# Mutating a minibinder against MraZ

Target sequence: MITFIGEHTGKLDAKGRVPLPSQFKRQLNKPDESLRFVLKKSNYKQCIELHPLDSWQAMMAQLTKKLNPIFNKKHNIFLTQFSKGTVELSLDGIGRLLISKNLLDFATLDKDVVFLGVGNIIELWDKQKYDANESMLPTDEFEQLAEDIFGDTFNLYE

Starting binder sequence: HLTPGERKALKKRYRALYMVSKTRMRAYQNQYRIDQRALQALIDKDGQGGDDEKAARKAEKKEIRAFLATGQQQIQANQARMAELTALINQ

Computed backbone of the complex, before any changes:
């Protein structure tokens, strides 16, 4: 499983293109022309999520096993809402992502952006919003959440 | 000054923060290994190809060396944090 870590600044050009950071490309270990991503709006934050296509497809396969959209209306609607606003794209010939206007507007991307590795996805942020810690928890709340997640199930065996 | 209950609560907090740092450490170390291997593969090609290829490899090696330097700092800082938390857990 691919795990992304690190933050990298980038600059959007006038057409909404930005190079994918080389450190992330090395983690994917594929030629640029075969790198494909699903981009979507974050459900909770004003940033864009970049999912490697294989990771997205694996998740969709798992999701499809749980649903019966032909015979269940709510499951049918769930798939529509889950898929809404997603875009599949490849890097161009020099390793750039083309960010649609809809995604640029949602994340309020201007010129300077930040790519952040977050587990199996990459987040793309407006740099000013990122530096201002928009949508981030205060330190005490983050530490309390870490305690809730790791508290009684904390495992030192590894 | 701290009650036994307060001390227990702090240790629980410190253990959780230790796990956050441990998780980050695994990711930093993995990225460091990937960058090390990429750098070595470029070094193994030194002297090969034309001038454009040599210049591109030189630029890429410089970039990877910068990432390795940053990664070393991140690993060292995270090791220090884990040691600090271990001491707090055991006091």
């Amino acid at each position: 499983m691919i795990t992304f870590i690190g933050e990298h600044t980038g600059k959007l050009d006038a057409k909404g293109r930005v190079p994918l950071p080389s450190q992330f490309k090395r983690q994917l270990n594929k030629p640029d022309e075969s790198l494909r991503f699903v981009l979507k709006k974050s459900n909770y934050k004003q940033c864009i999520e970049l999912h490697p296509l294989d990771s997205w497809q694996a998740m969709m396969a798992q999701l499809t096993k749980k649903l019966n959209p032909i015979f269940n209306k709510k499951h049918n609607i769930f798939l529509t809402q889950f898929s809404k606003g997603t875009v599949e794209l490849s890097l161009d010939g020099i390793g750039r992502l083309l960010i649609s206007k809809n995604l640029l507007d949602f994340a309020t991307l201007d010129k300077d952006v930040v790519f952040l590795g977050v587990g199996n996805i990459i987040e793309l942020w407006d740099k000013q919003k990122y530096d201002a810690n928009e949508s981030m928890l205060p330190t005490d709340e983050f530490e309390q959440l870490a305690e809730d997640i790791f508290g009684d199930t904390f495992n030192l065996y590894e | 000054h701290l009650t036994p209950g307060e001390r227990k609560a702090l240790k629980k907090r410190y253990r959780a923060l230790y796990m956050v740092s441990k998780t980050r450490m695994r990711a930093y170390q993995n990225q460091y290994r990937i960058d090390q291997r990429a750098l070595q593969a470029l070094i193994d090609k030194d002297g090969q190809g034309g001038d454009d290829e040599k210049a591109a490899r030189k630029a890429e090696k410089k970039e990877i060396r910068a990432f390795l330097a940053t990664g070393q700092q991140q690993i060292q800082a995270n090791q220090a944090r884990m040691a600090e938390l271990t001491a707090l857990i055991n006091q």

The target is the transcriptional regulator MraZ from Bacteroidota, and the binder is a 91-residue minibinder. The site has two parts. Near the target's C-terminus, a helix carrying Glu143, Ala146, Glu147 and Phe150 leads into a loop with Phe154 and Leu156; these meet the early part of binder helix 1. Near the target's N-terminus, Ile5 in a loop, His8 in a strand, and helical Ser22, Gln23, Arg26 and Gln27 meet binder helix 2 and the later part of helix 1.

All structures and outcomes here are computed with a structural model, so they are plausible but have not been measured. Each step mutates the running best and is compared with it.

## 1. K22N

K22N is predicted to boost binding. In helix 1, binder Lys22 hydrogen bonds to the backbone of target Glu158, whereas the shorter, neutral Asn22 has no lasting contact with the target. A bond to the last residue of a chain may be worth little, but the contacts do not explain the gain. The mutation is carried forward into the running best.

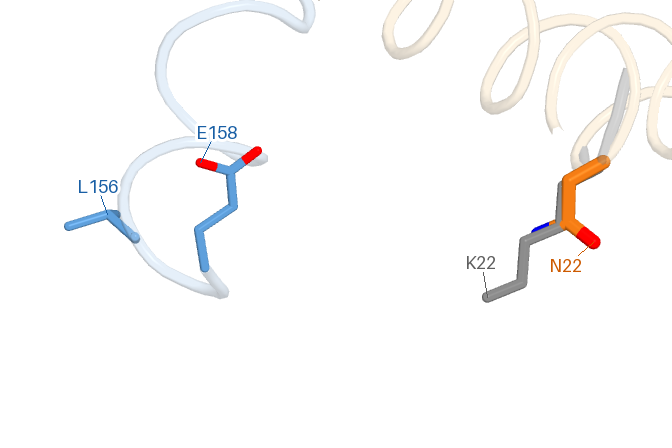
K22N with target Leu156 and Glu158, showing the old side chain in gray, the new one in orange and target residues in blue. The close-ups each come from a single predicted structure, whose polar contacts are dashed; the text goes by what most predictions agree on, which may be fewer bonds.

## 2. Y28V

With Y28V, predicted affinity falls. Binder Tyr28, in helix 1, rests against target Ile5. Valine keeps that contact, and binder Gln31 now reaches Ile5 too. The smaller, β-branched side chain may cover Ile5 less well or suit the helix less. Tyr28 stays.

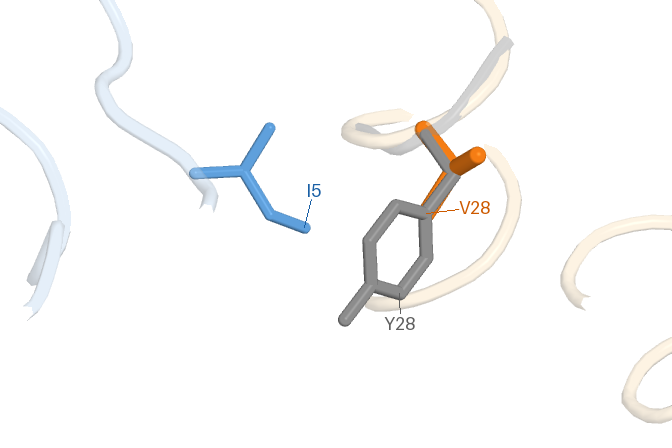
Y28V beside target Ile5.

## 3. L17K

L17K comes out far behind in the prediction and is dropped. Binder Leu17, in helix 1, lies against target Glu143. Lysine might seem a natural partner for that acid, but the mutant cannot be placed reliably on the target, so its contacts are unknown. Possibly the position needs a compact nonpolar group against the glutamate's carbon chain.

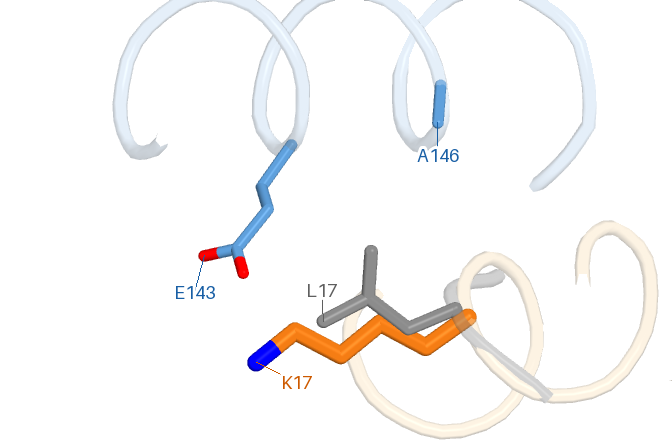
L17K with target Glu143 and Ala146.

## 4. E60Q

E60Q leaves predicted binding essentially unchanged. Binder Glu60, in helix 2, only grazes target Arg26, and neutral Gln60 has no persistent partner. Nearby, binder Glu63 loses its salt bridge to Arg26, which suggests that neither this bridge nor the charge at position 60 matters much. The running best keeps Glu60.

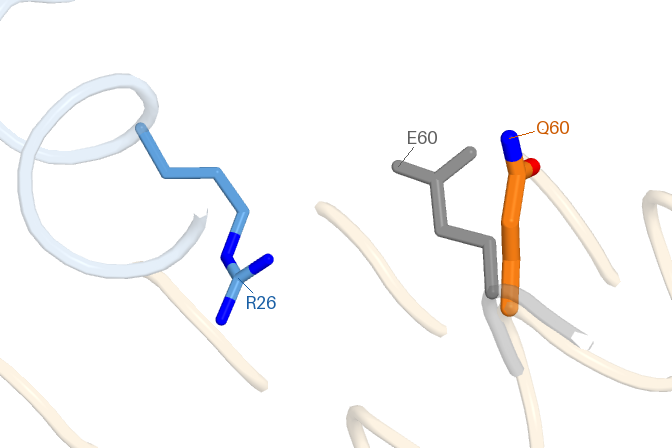
E60Q near target Arg26.

## 5. Q31N

Q31N is computed to be unfavorable. From helix 1, binder Gln31 touches target Gln23 and Gln27 and hydrogen bonds to the latter. Asparagine offers the same amide on a chain one carbon shorter. It touches target Ile5 and Gln27, but loses the hydrogen bond and the Gln23 contact, probably for lack of reach. Gln31 is retained.

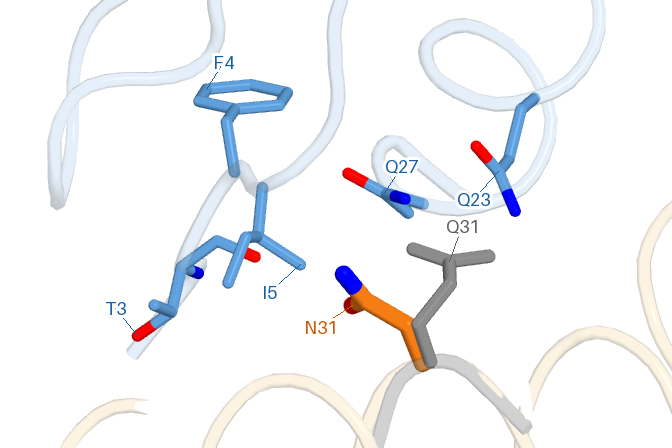
Q31N among target Ile5, Gln23 and Gln27.

## 6. A27V

The A27V mutant is predicted to bind much worse, so Ala27 remains. This binder alanine in helix 1 sets its methyl group against target Ile5. With valine, the model finds no dependable arrangement of the complex. Two extra methyl groups could crowd a close fit, though there are no mutant contacts to confirm this.

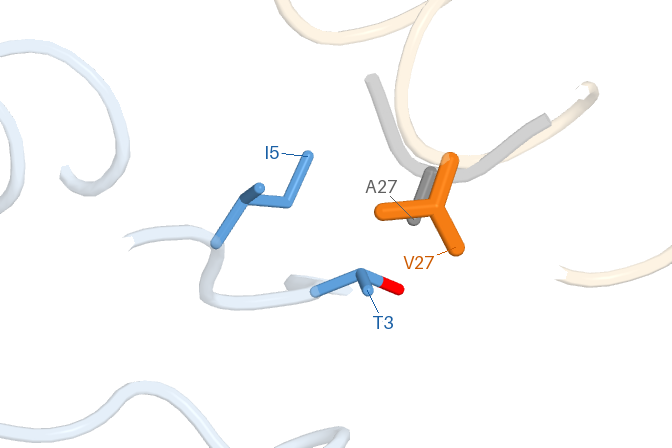
A27V with target Thr3 and Ile5.

## 7. E63L

Predicted affinity falls sharply with E63L. Binder Glu63, in helix 2, hydrogen bonds to target Ser22 and forms a salt bridge with Arg26. Leucine can do neither and merely brushes Ser22, while a new contact between binder Tyr18 and target Phe154 fails to compensate. Since the bridge disappears in step 4 at no evident cost, the likelier causes are the lost hydrogen bond or a nonpolar group in polar surroundings. Glu63 stays.

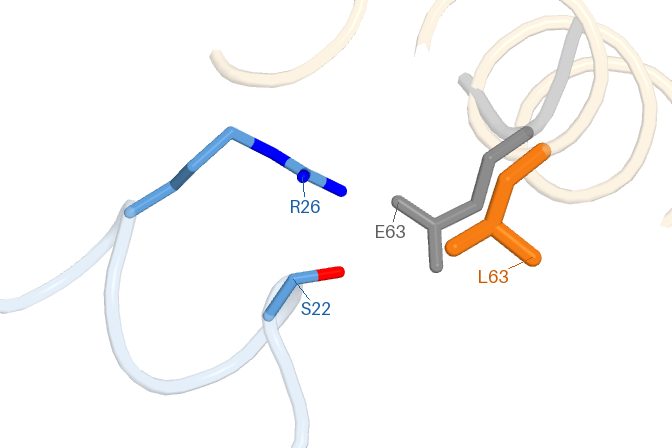
E63L with target Ser22 and Arg26.

## 8. Q31Y

Q31Y is predicted to diminish binding greatly. Binder Tyr31 hydrogen bonds to the backbone of target Thr3 and lies against Thr3, Ile5 and Gln27. Elsewhere, binder Lys12 gains a salt bridge with target Asp152. Yet tyrosine, like asparagine, gives up the Gln23 contact and the Gln27 hydrogen bond, suggesting that new contacts cannot replace glutamine's fit against this target helix. The mutation is discarded.

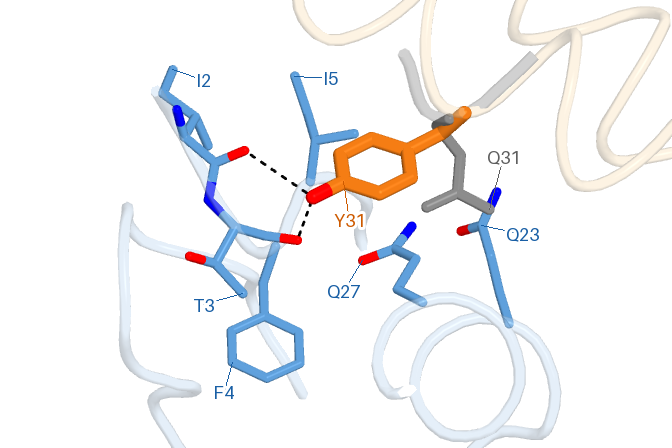
Q31Y among target Thr3, Ile5, Gln23 and Gln27.

## 9. A16I

A16I comes out behind in the prediction. Binder Ala16, in helix 1, sits against target Ala146 and Glu147. Isoleucine keeps both and adds Phe150, while binder Lys12 gains a hydrogen bond to the backbone of target Gly151. However, binder Arg13 loses its hydrogen bond to target Gln144, and binder Glu63 its bridge to target Arg26. The added bulk may shift how the whole binder sits. Ala16 is kept.

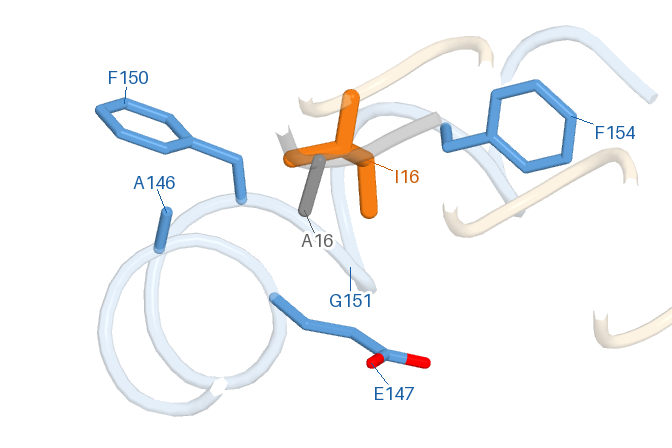
A16I with target Ala146, Glu147, Phe150 and Gly151.

## 10. R13N

R13N is computed to be strongly unfavorable and is not adopted. Binder Arg13, in helix 1, lies along target Glu143 and Glu147, forms salt bridges with both, and hydrogen bonds to Gln144. The asparagine mutant yields no trustworthy bound structure. A short, neutral side chain presumably cannot span this acidic patch or complement its charge.

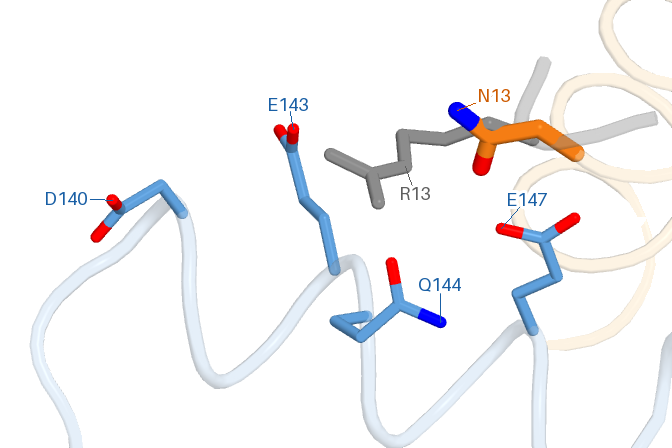
R13N with target Asp140, Glu143, Gln144 and Glu147.

## 11. F67L

F67L is predicted to diminish binding. Binder Phe67, in helix 2, contacts target His8, Gln23 and Arg26, of which leucine keeps only Gln23. Elsewhere, binder Lys12 gains a salt bridge to target Asp152, and binder Arg13 loses its bridge to target Glu143. The cost may come from giving up local contacts, notably Arg26, with nothing nearby in exchange. The running best is unchanged.

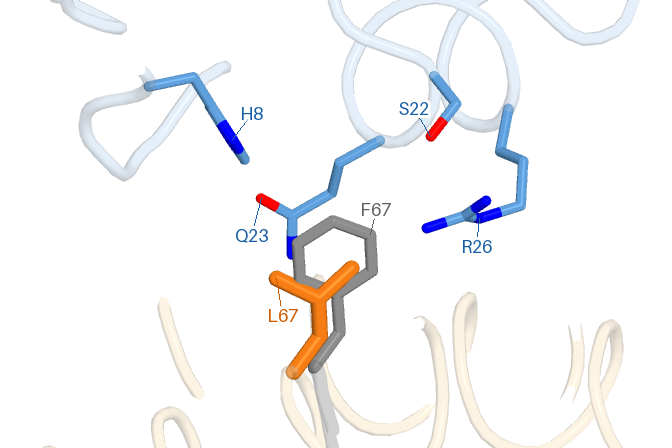
F67L with target His8, Ser22, Gln23 and Arg26.

## 12. L17F

With L17F, the design is predicted to bind far worse. Binder Phe17 keeps leucine's contact with target Glu143 and extends to Ala146. Binder Ala16 then trades target Ala146 for Phe150, and binder Arg13 loses its hydrogen bond to target Gln144. The ring appears to displace its neighbors. Together with L17K, this suggests that both size and nonpolar character matter here. Leu17 remains.

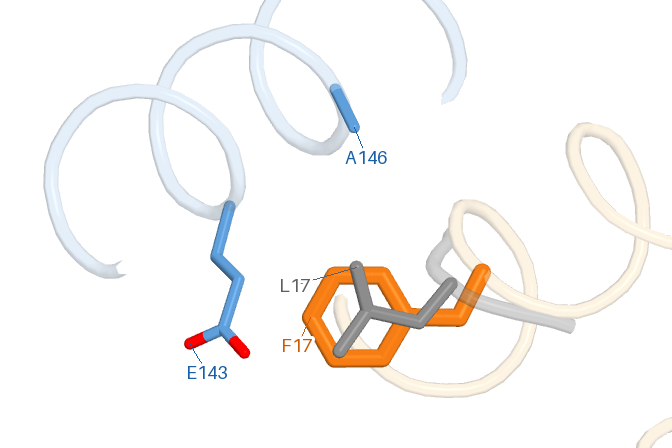
L17F beside target Glu143 and Ala146.

## 13. F67D

Predicted affinity rises with F67D. Binder Asp67 gives up target His8, keeps Gln23 and forms a salt bridge with Arg26. That arginine also gains a contact with binder Ala38 and loses its bridge to binder Glu63. Engaging Arg26 may be what counts at position 67: leucine misses it, phenylalanine leans on it, and aspartate pairs with its charge. F67D joins K22N in the running best.

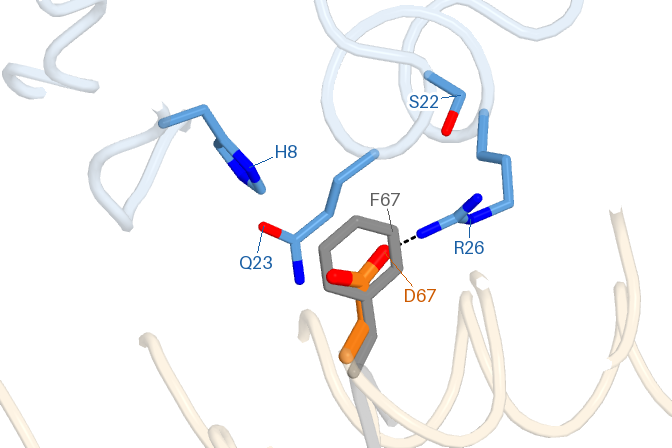
F67D with target His8, Ser22, Gln23 and Arg26.

## 14. M19Q

M19Q comes out about level in the prediction. Binder Met19, in helix 1, nestles against target Phe150 and Phe154, and glutamine does the same. Similar length and flexibility seem sufficient here, despite the more polar tip. The running best keeps Met19.

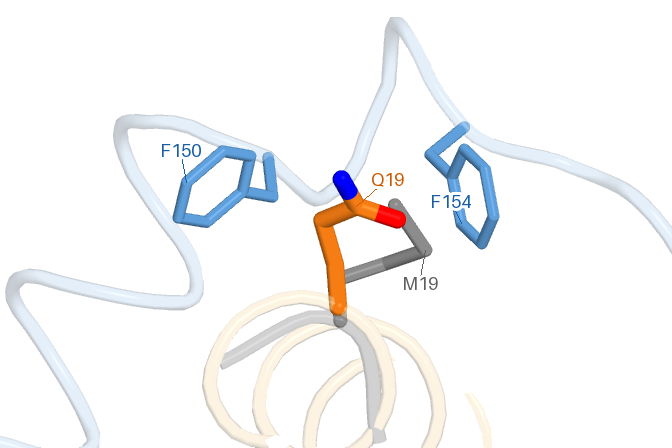
M19Q with target Phe150 and Phe154.

## 15. Y28I

Y28I is computed to be unfavorable and is set aside. Binder Ile28 still touches target Ile5, as tyrosine does, so the contact partners alone give no explanation. Isoleucine and valine both lack a broad ring and both branch close to the backbone, and either feature could account for their shared result.

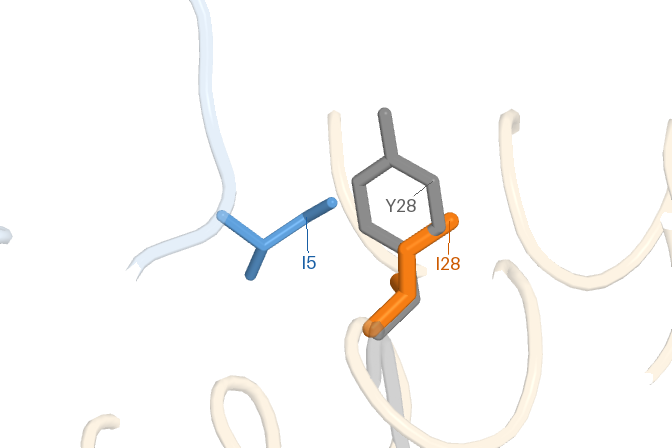
Y28I beside target Ile5.

## The final design

The overall best is K22N+F67D, with the sequence: HLTPGERKALKKRYRALYMVSNTRMRAYQNQYRIDQRALQALIDKDGQGGDDEKAARKAEKKEIRADLATGQQQIQANQARMAELTALINQ

It is predicted to bind far better than the starting design, and its interface is modelled with moderate confidence.

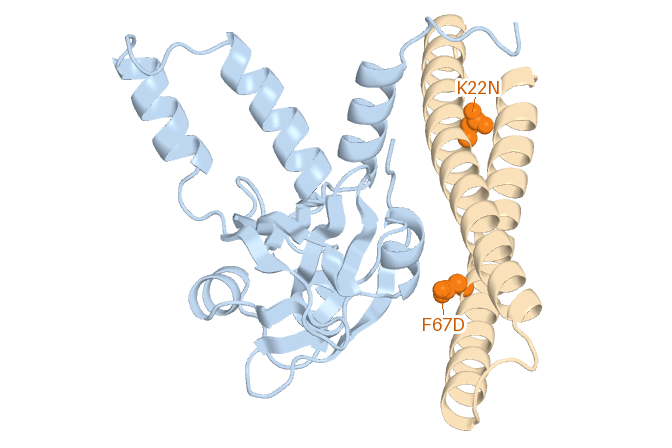
The final complex, with the target in pale blue, the binder in pale orange and the K22N+F67D side chains as orange spheres.

## What this target wants from a binder

At the target's acidic C-terminal helix, the predictions favor a long, positive side chain at binder position 13, where arginine finally bridges target Asp140, Glu143 and Glu147. Beside it, they favor small Ala16 and medium-sized, nonpolar Leu17. Binder position 19 accepts methionine or glutamine against target Phe150 and Phe154. Binder Tyr18 and Val20 add nonpolar contacts but are untested, and position 22 does better with asparagine than lysine for unclear reasons.

Against target Ile5, the predictions favor small Ala27 and aromatic Tyr28 on the binder. The neighboring target helix suits polar partners: binder Gln31 against Gln23, Glu63 hydrogen bonded to Ser22, and Asp67 paired with Arg26. Binder Ile34, Asp35, Ala38 and Ile64 also surround that arginine, though none is varied.

The changes to avoid, according to the predictions, are extra bulk at binder positions 16, 17 and 27, lysine at 17, β-branched replacements at 28, a shorter or aromatic side chain at 31, a short neutral one at 13, and leucine at 63 or 67.